# A minibinder for a Bacteroidales pyridoxamine 5'-phosphate oxidase domain protein

The target is a pyridoxamine 5'-phosphate oxidase N-terminal domain-containing protein from Bacteroidales; the sequence used may cover just one domain. The site spans several strands, a short helical stretch and nearby loops.

Target sequence: MEEALDFLKNHKEVAFATCEGNRPKIRIFQIMRQEGNTLYFATSAQKAVYKQLQENPYVEILTMDNQVSVRCVGKANFDVDDERKKWIYDHNDVLSRLYSSYDKMVYFSLEITETDYYDLRPTPPILRHFNIVEGTEAGGFVGERFTKKKQV

Starting binder, 71 residues: MTAYELATQIHRKEKRLDAMDDSGKGDEEFAREMVEIALQIIALFSQALAQGHIDVLAYLFDDDVDPKRFQ

Here is the predicted structure of the unmutated complex.
Amino acid sequence: MEEALDFLKNHKEVAFATCEGNRPKIRIFQIMRQEGNTLYFATSAQKAVYKQLQENPYVEILTMDNQVSVRCVGKANFDVDDERKKWIYDHNDVLSRLYSSYDKMVYFSLEITETDYYDLRPTPPILRHFNIVEGTEAGGFVGERFTKKKQV
Amino acid sequence: MTAYELATQIHRKEKRLDAMDDSGKGDEEFAREMVEIALQIIALFSQALAQGHIDVLAYLFDDDVDPKRFQ
Repeated sequence: MEEALDFLKNHKEVAFATCEGNRPKIRIFQIMRQEGNTLYFATSAQKAVYKQLQENPYVEILTMDNQVSVRCVGKANFDVDDERKKWIYDHNDVLSRLYSSYDKMVYFSLEITETDYYDLRPTPPILRHFNIVEGTEAGGFVGERFTKKKQV
Repeated sequence: MTAYELATQIHRKEKRLDAMDDSGKGDEEFAREMVEIALQIIALFSQALAQGHIDVLAYLFDDDVDPKRFQ
């Protein structure tokens, strides 16, 4: 899991997938703060994604670089404390250029529940699956079911 | 690339993502196209950051940004 979290620290722009009813929707969001398995984002209440998350908080994110990818599944939560909102606003190069104060944005966390780490560079490729809720790890080849599950 | 060129490409690709529908496509082809466009947008944001075009990242937060403001 540590390698996947480190990858996210260096690849902060992510494909961010939500549901609109039974239809998938995707856009790019930036990870603005990372605390272990919790990621923080900010958006505008005027964007469709805000309504989508209010109706269905389940999210998947994906980022990729040089045949390494991280995919995370999680649940959005809009209960973000004021200290974190101010910190995110103050530490982002763009938000202060677009908004006059930190309270003009909607902030939310993503509580990661599962993560896939893929590295296609070696032979055979590395495939690792982490279940954060169960505290387990599984591994295998691309296209095979995970077969070795262990407590982590 | 200029800030205007980056903004124009990001705006166009985001509109394409927003409009995508799986009508007449197989599930694999639809999923592949969505992911390809998303990764292209990620690459454009990475290039904007590398070139110091920070204002282009406005597209992370606002869908209504007019690319012409970057001319």

All structures and binding outcomes here come from computation, not measurement. Each variant is made from the working design, the best binder so far, and compared with it. Substitutions are always in the binder.

## The charged contacts

Problem: Binder D55, in helix 3, lies against target R97 and forms a salt bridge with it. Does D55E help or harm binding?

Solution: It is predicted to harm it, so D55 stays. The variant cannot be placed reliably on the target. Glutamate preserves the charge, which suggests that aspartate's shorter length matters.

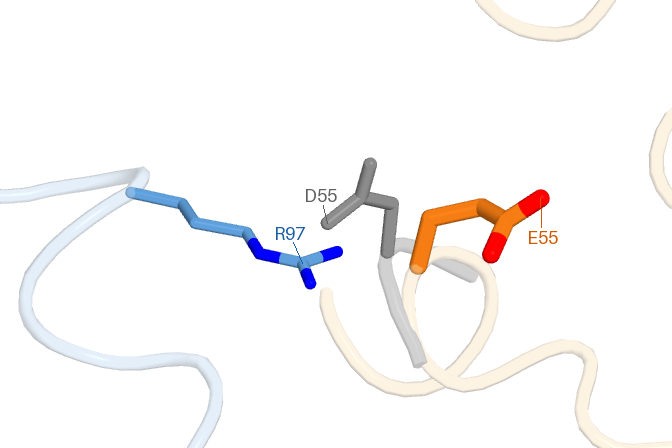
D55E beside target R97, with the old side chain gray, the new one orange and the target residue blue. The close-ups each come from a single predicted structure, whose polar contacts are dashed; the description keeps to bonds found in a majority of the models.

Problem: D55Q replaces the same partner of target R97 with a neutral amide. What is the verdict?

Solution: Detrimental, by prediction, and the starting binder remains the working design. Again, no trustworthy arrangement emerges. Glutamine is both longer and uncharged, and either difference could contribute.

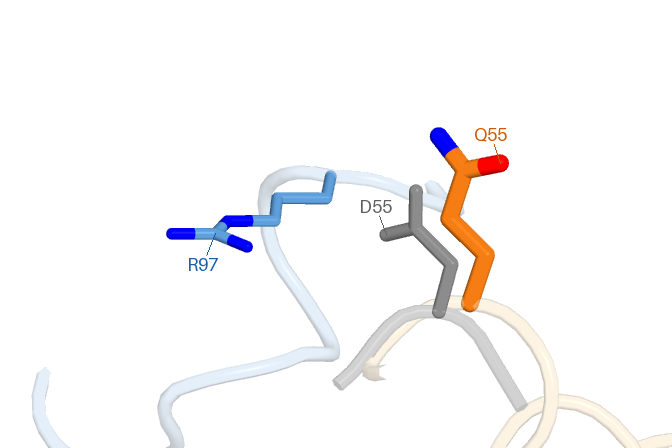
D55Q beside target R97.

Problem: Binder L49, in helix 2, only grazes target E13. Is L49K likely to reinforce the interaction?

Solution: Yes, the predicted gain is large, and L49K enters the working design. The lysine forms a salt bridge with E13, and binder L60 also comes against that glutamate. A complementary charge probably suits this acidic spot much better than a hydrocarbon does.

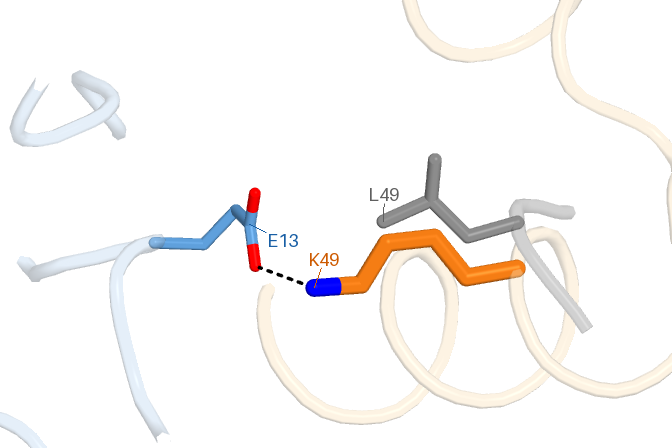
L49K beside target E13.

## The nonpolar faces of helices 2 and 3

Problem: Binder F30, in helix 2, rests on target P24. Should F30D be a priority when choosing binders to make?

Solution: No, predicted binding falls, and F30 stays. The aspartate finds no lasting partner. Binder M34 also leaves P24, and binder D18 loses its backbone hydrogen bond to target K25. New contacts elsewhere apparently fail to make up for the lost cover over the proline ring.

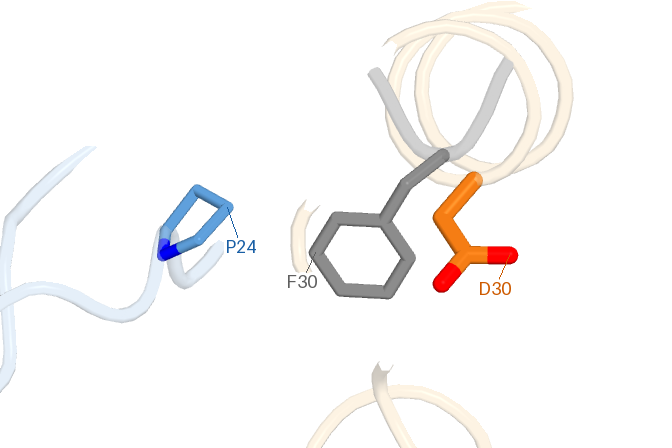
F30D beside target P24.

Problem: Binder F61, in helix 3, nestles among target M32, V94, L95, L98 and M105. Where does F61L land relative to the working design?

Solution: Below it in the predictions, so F61 is retained. Leucine reaches V94, L95 and L98 but neither methionine. It seems too small to fill this hydrophobic pocket.

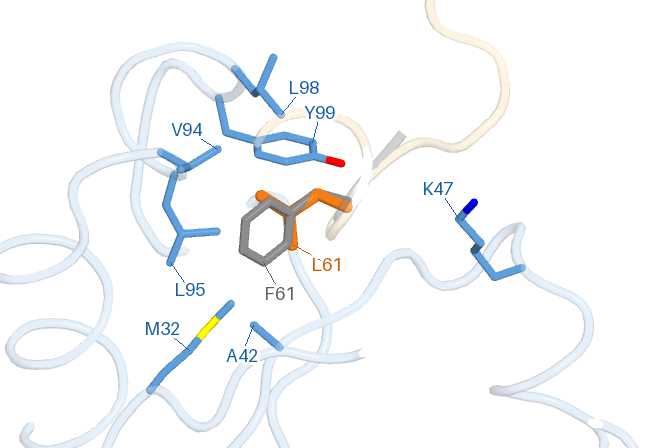
F61L among target residues including M32, V94, L95 and L98.

Problem: Binder L39, in helix 2, leans on target M64. Is binding gained or reduced with L39F?

Solution: Neither; computed binding is about the same, and L39 stays. The ring spreads across target L62, T63 and M64, but binder I42 loses target A15 and binder L60 loses target E13. The gains and losses may cancel.

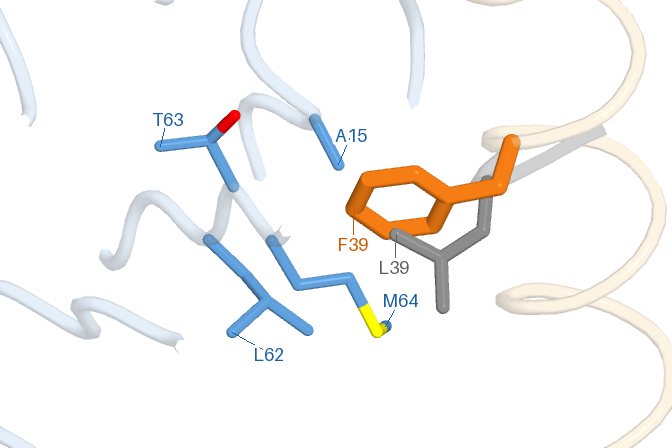
L39F with target A15, L62, T63 and M64.

Problem: Binder L57, in helix 3, makes only glancing contact with target V94. Does L57I help or harm?

Solution: It harms predicted binding greatly and is dropped. Isoleucine holds no consistent contact, and binder L60 loses target E13, I28 and Q30, although its neighbors gain contacts. Branching next to the backbone may shift helix 3, which would explain how a lightly engaged position matters so much.

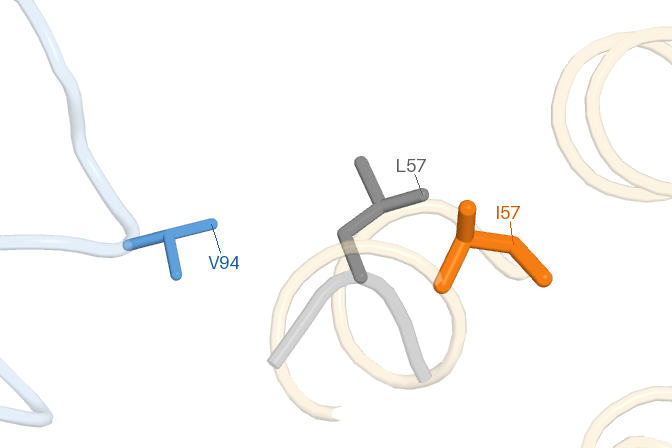
L57I beside target V94.

Problem: Binder A58, in helix 3, sits against target L98. What is the verdict on A58Y?

Solution: Neutral in the model, so A58 remains. Tyrosine touches target V94, R97 and L98 and hydrogen-bonds to R97. The contacts do not explain why this brings no benefit.

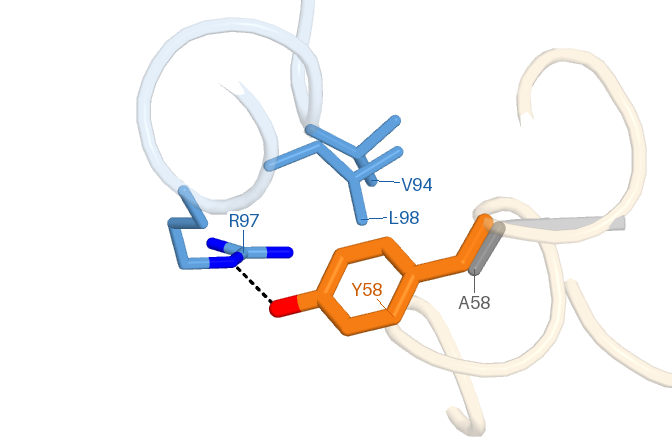
A58Y with target V94, R97 and L98.

Problem: L39W puts tryptophan where the binder's leucine meets target M64. Is the interaction likely to be reinforced?

Solution: No, it is predicted to be severely undermined, and L39 is kept. Tryptophan touches target T63 and M64, while binder I42 loses target A15. The tolerated phenylalanine causes that loss too, so the likelier cause is a poor fit of the larger ring.

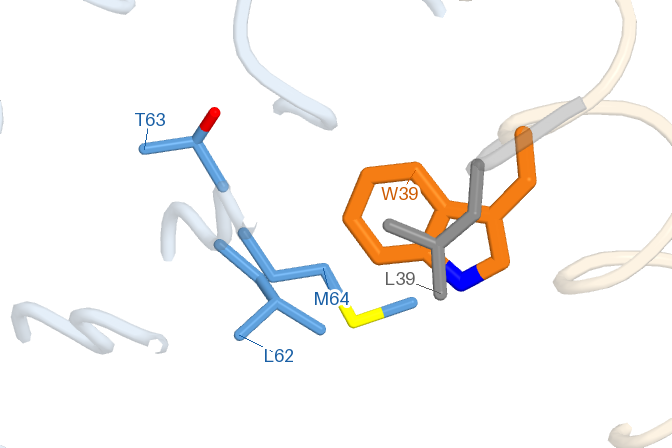
L39W with target L62, T63 and M64.

## The aspartates of helices 3 and 1

Problem: In the working design, which now carries K49, binder D55 still forms its salt bridge with target R97. Does D55Q deserve priority in this background?

Solution: No, binding is expected to fall, and D55 stays. Glutamine merely brushes R97, and the salt bridge is gone. Together with D55E, this suggests that the position needs both negative charge and short reach.

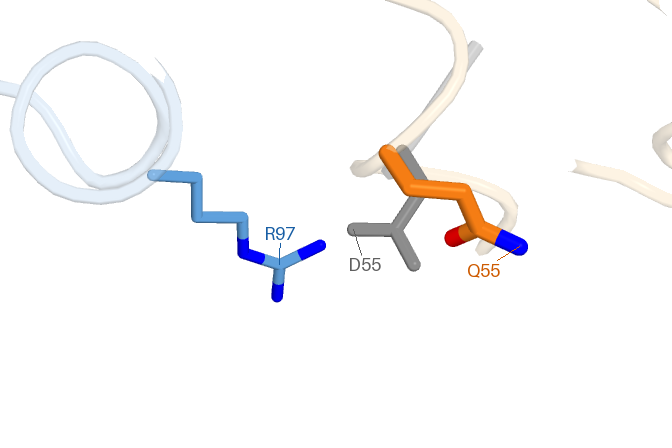
D55Q beside target R97.

Problem: Binder D21, in helix 1, has only marginal contact with target R23. Where does D21N land relative to the working design?

Solution: Above it, by prediction, and D21N is carried forward. Asparagine lies against target K25, makes a backbone hydrogen bond with it and hydrogen-bonds to the backbone of target I26. Unlike aspartate, its side chain can donate a hydrogen bond, which probably suits this strand. That apparently outweighs contacts lost by binder D18, F30 and M34.

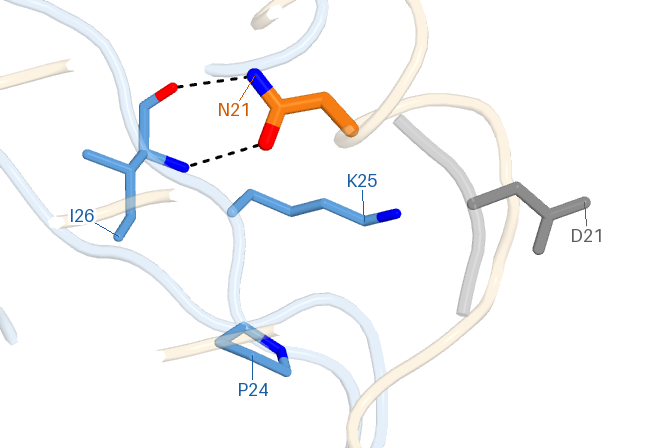
D21N with target P24, K25 and I26, the old binder overlaid on the new pose.

## Around target I28

Problem: Binder L60, in helix 3, covers target E13, I28 and Q30. Is binding gained or reduced with L60E?

Solution: Predicted binding is sharply reduced, so L60 stays. Glutamate keeps only Q30, hydrogen-bonding to its backbone, and binder A58 and F61 lose contacts too. A negative charge is probably costly beside nonpolar I28 and acidic E13.

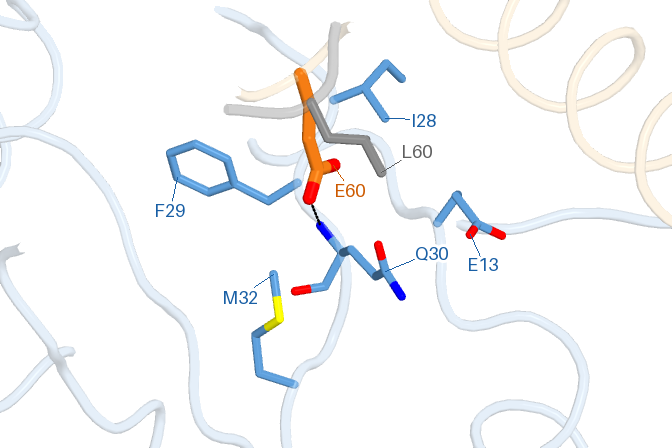
L60E with target E13, I28, F29, Q30 and M32.

Problem: Binder I42, in helix 2, fits against target E13, V14, A15 and I28. Does I42Y help or harm?

Solution: It does substantial harm in the model and is set aside. No dependable structure of the complex results, so the new contacts are unknown. Tyrosine is plausibly too large for this space against the strands.

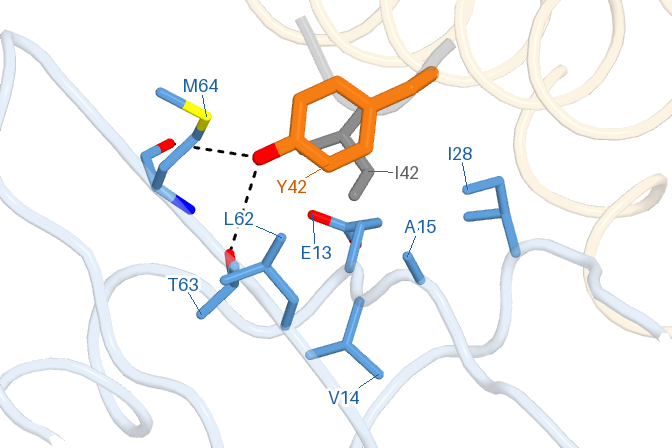
I42Y among target residues including E13, V14, A15 and I28.

## Along target R23 to I26

Problem: Binder A31, in helix 2, scarcely reaches target P24 and I26. What is the verdict on A31V?

Solution: Beneficial, according to the prediction, and A31V joins the working design. Valine settles on P24, while binder M34 moves from P24 to I26. The modest extra bulk probably closes a nonpolar gap.

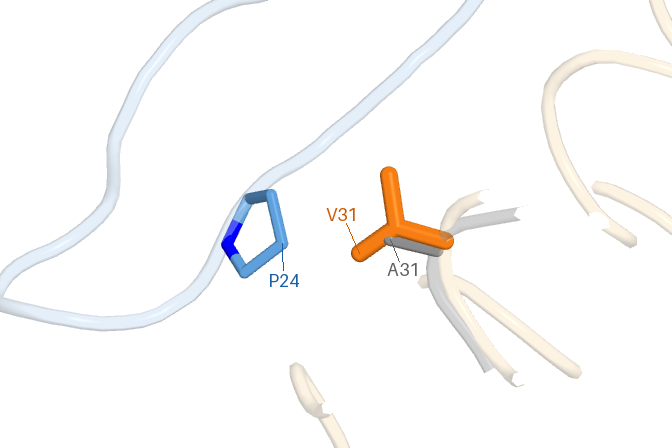
A31V beside target P24.

Problem: Binder G24, in a loop, skims target R23. Is G24D likely to reinforce the interaction?

Solution: No, predicted binding is left about as it is, and G24 remains. Aspartate hardly engages R23 either, and no salt bridge forms. Opposite charges presumably offer little unless the structure holds them together.

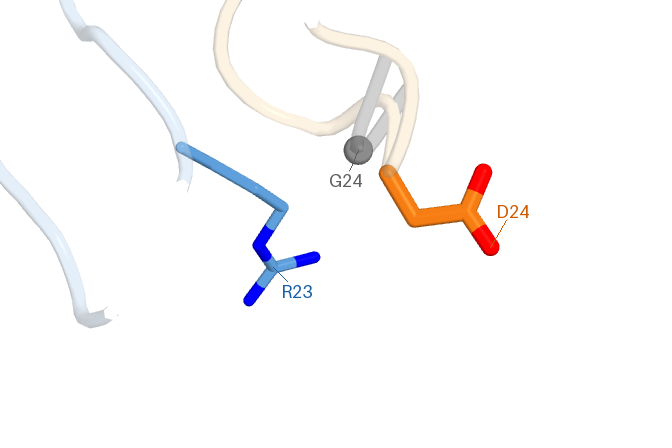
G24D beside target R23.

## The pocket by target L95

Problem: Binder F61 now contacts target M32, V94, L95 and L98, with backbone hydrogen bonds to target K47 and Y99. Should F61S be prioritized?

Solution: No, predicted binding falls steeply, and F61 stays. Serine gives up all these contacts and touches only target Q30. Alongside the milder loss with leucine, this suggests that the penalty grows as the pocket empties.

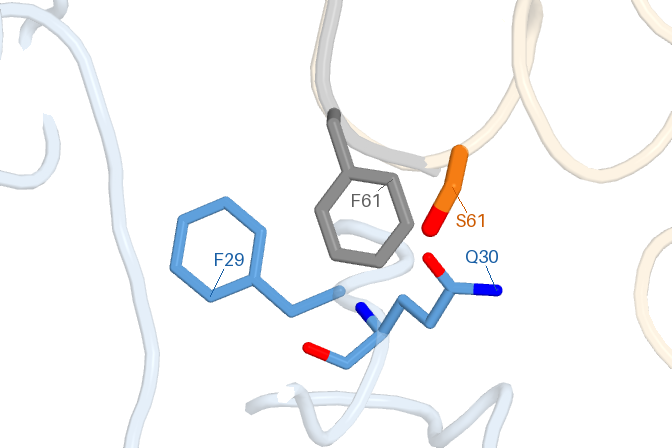
F61S with target F29 and Q30, the old binder overlaid on the new pose.

## The whole interface

The best design combines L49K, D21N and A31V. It is predicted to bind far better than the starting binder, and its interface is modelled with confidence.

Final sequence: MTAYELATQIHRKEKRLDAMNDSGKGDEEFVREMVEIALQIIALFSQAKAQGHIDVLAYLFDDDVDPKRFQ

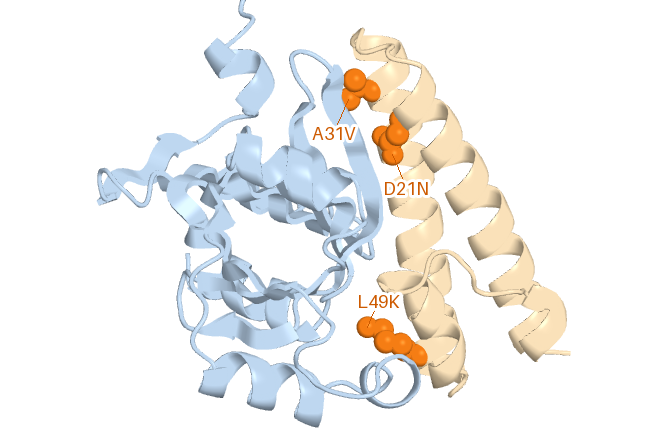
The final complex, with the target pale blue, the binder pale orange and the side chains that differ from the start as orange spheres.

The predictions favor a closely fitted hydrophobic center. Binder F61 supplies an aromatic ring for the pocket lined by target M32, V94, L95 and L98, while binder I42 and L60 supply aliphatic cover around target I28. Binder I41 and F45 share that patch but are untested. Leucine suits binder positions 39 and 57, and alanine suffices at 58. Near target P24, valine is favored at binder position 31, and phenylalanine over aspartate at 30.

Around that center, the predictions favor well-placed polar partners: binder K49 for target E13, the short binder D55 for target R97, and binder N21 for the target strand at K25 and I26. Binder D63 also pairs with target K47, though no variant probes it.

They disfavor shrinking binder F61, placing acids at 30 or 60, lengthening D55, and introducing tryptophan at 39, tyrosine at 42 or isoleucine at 57. As L39F and A58Y show, touching more of the target does not by itself improve predicted binding.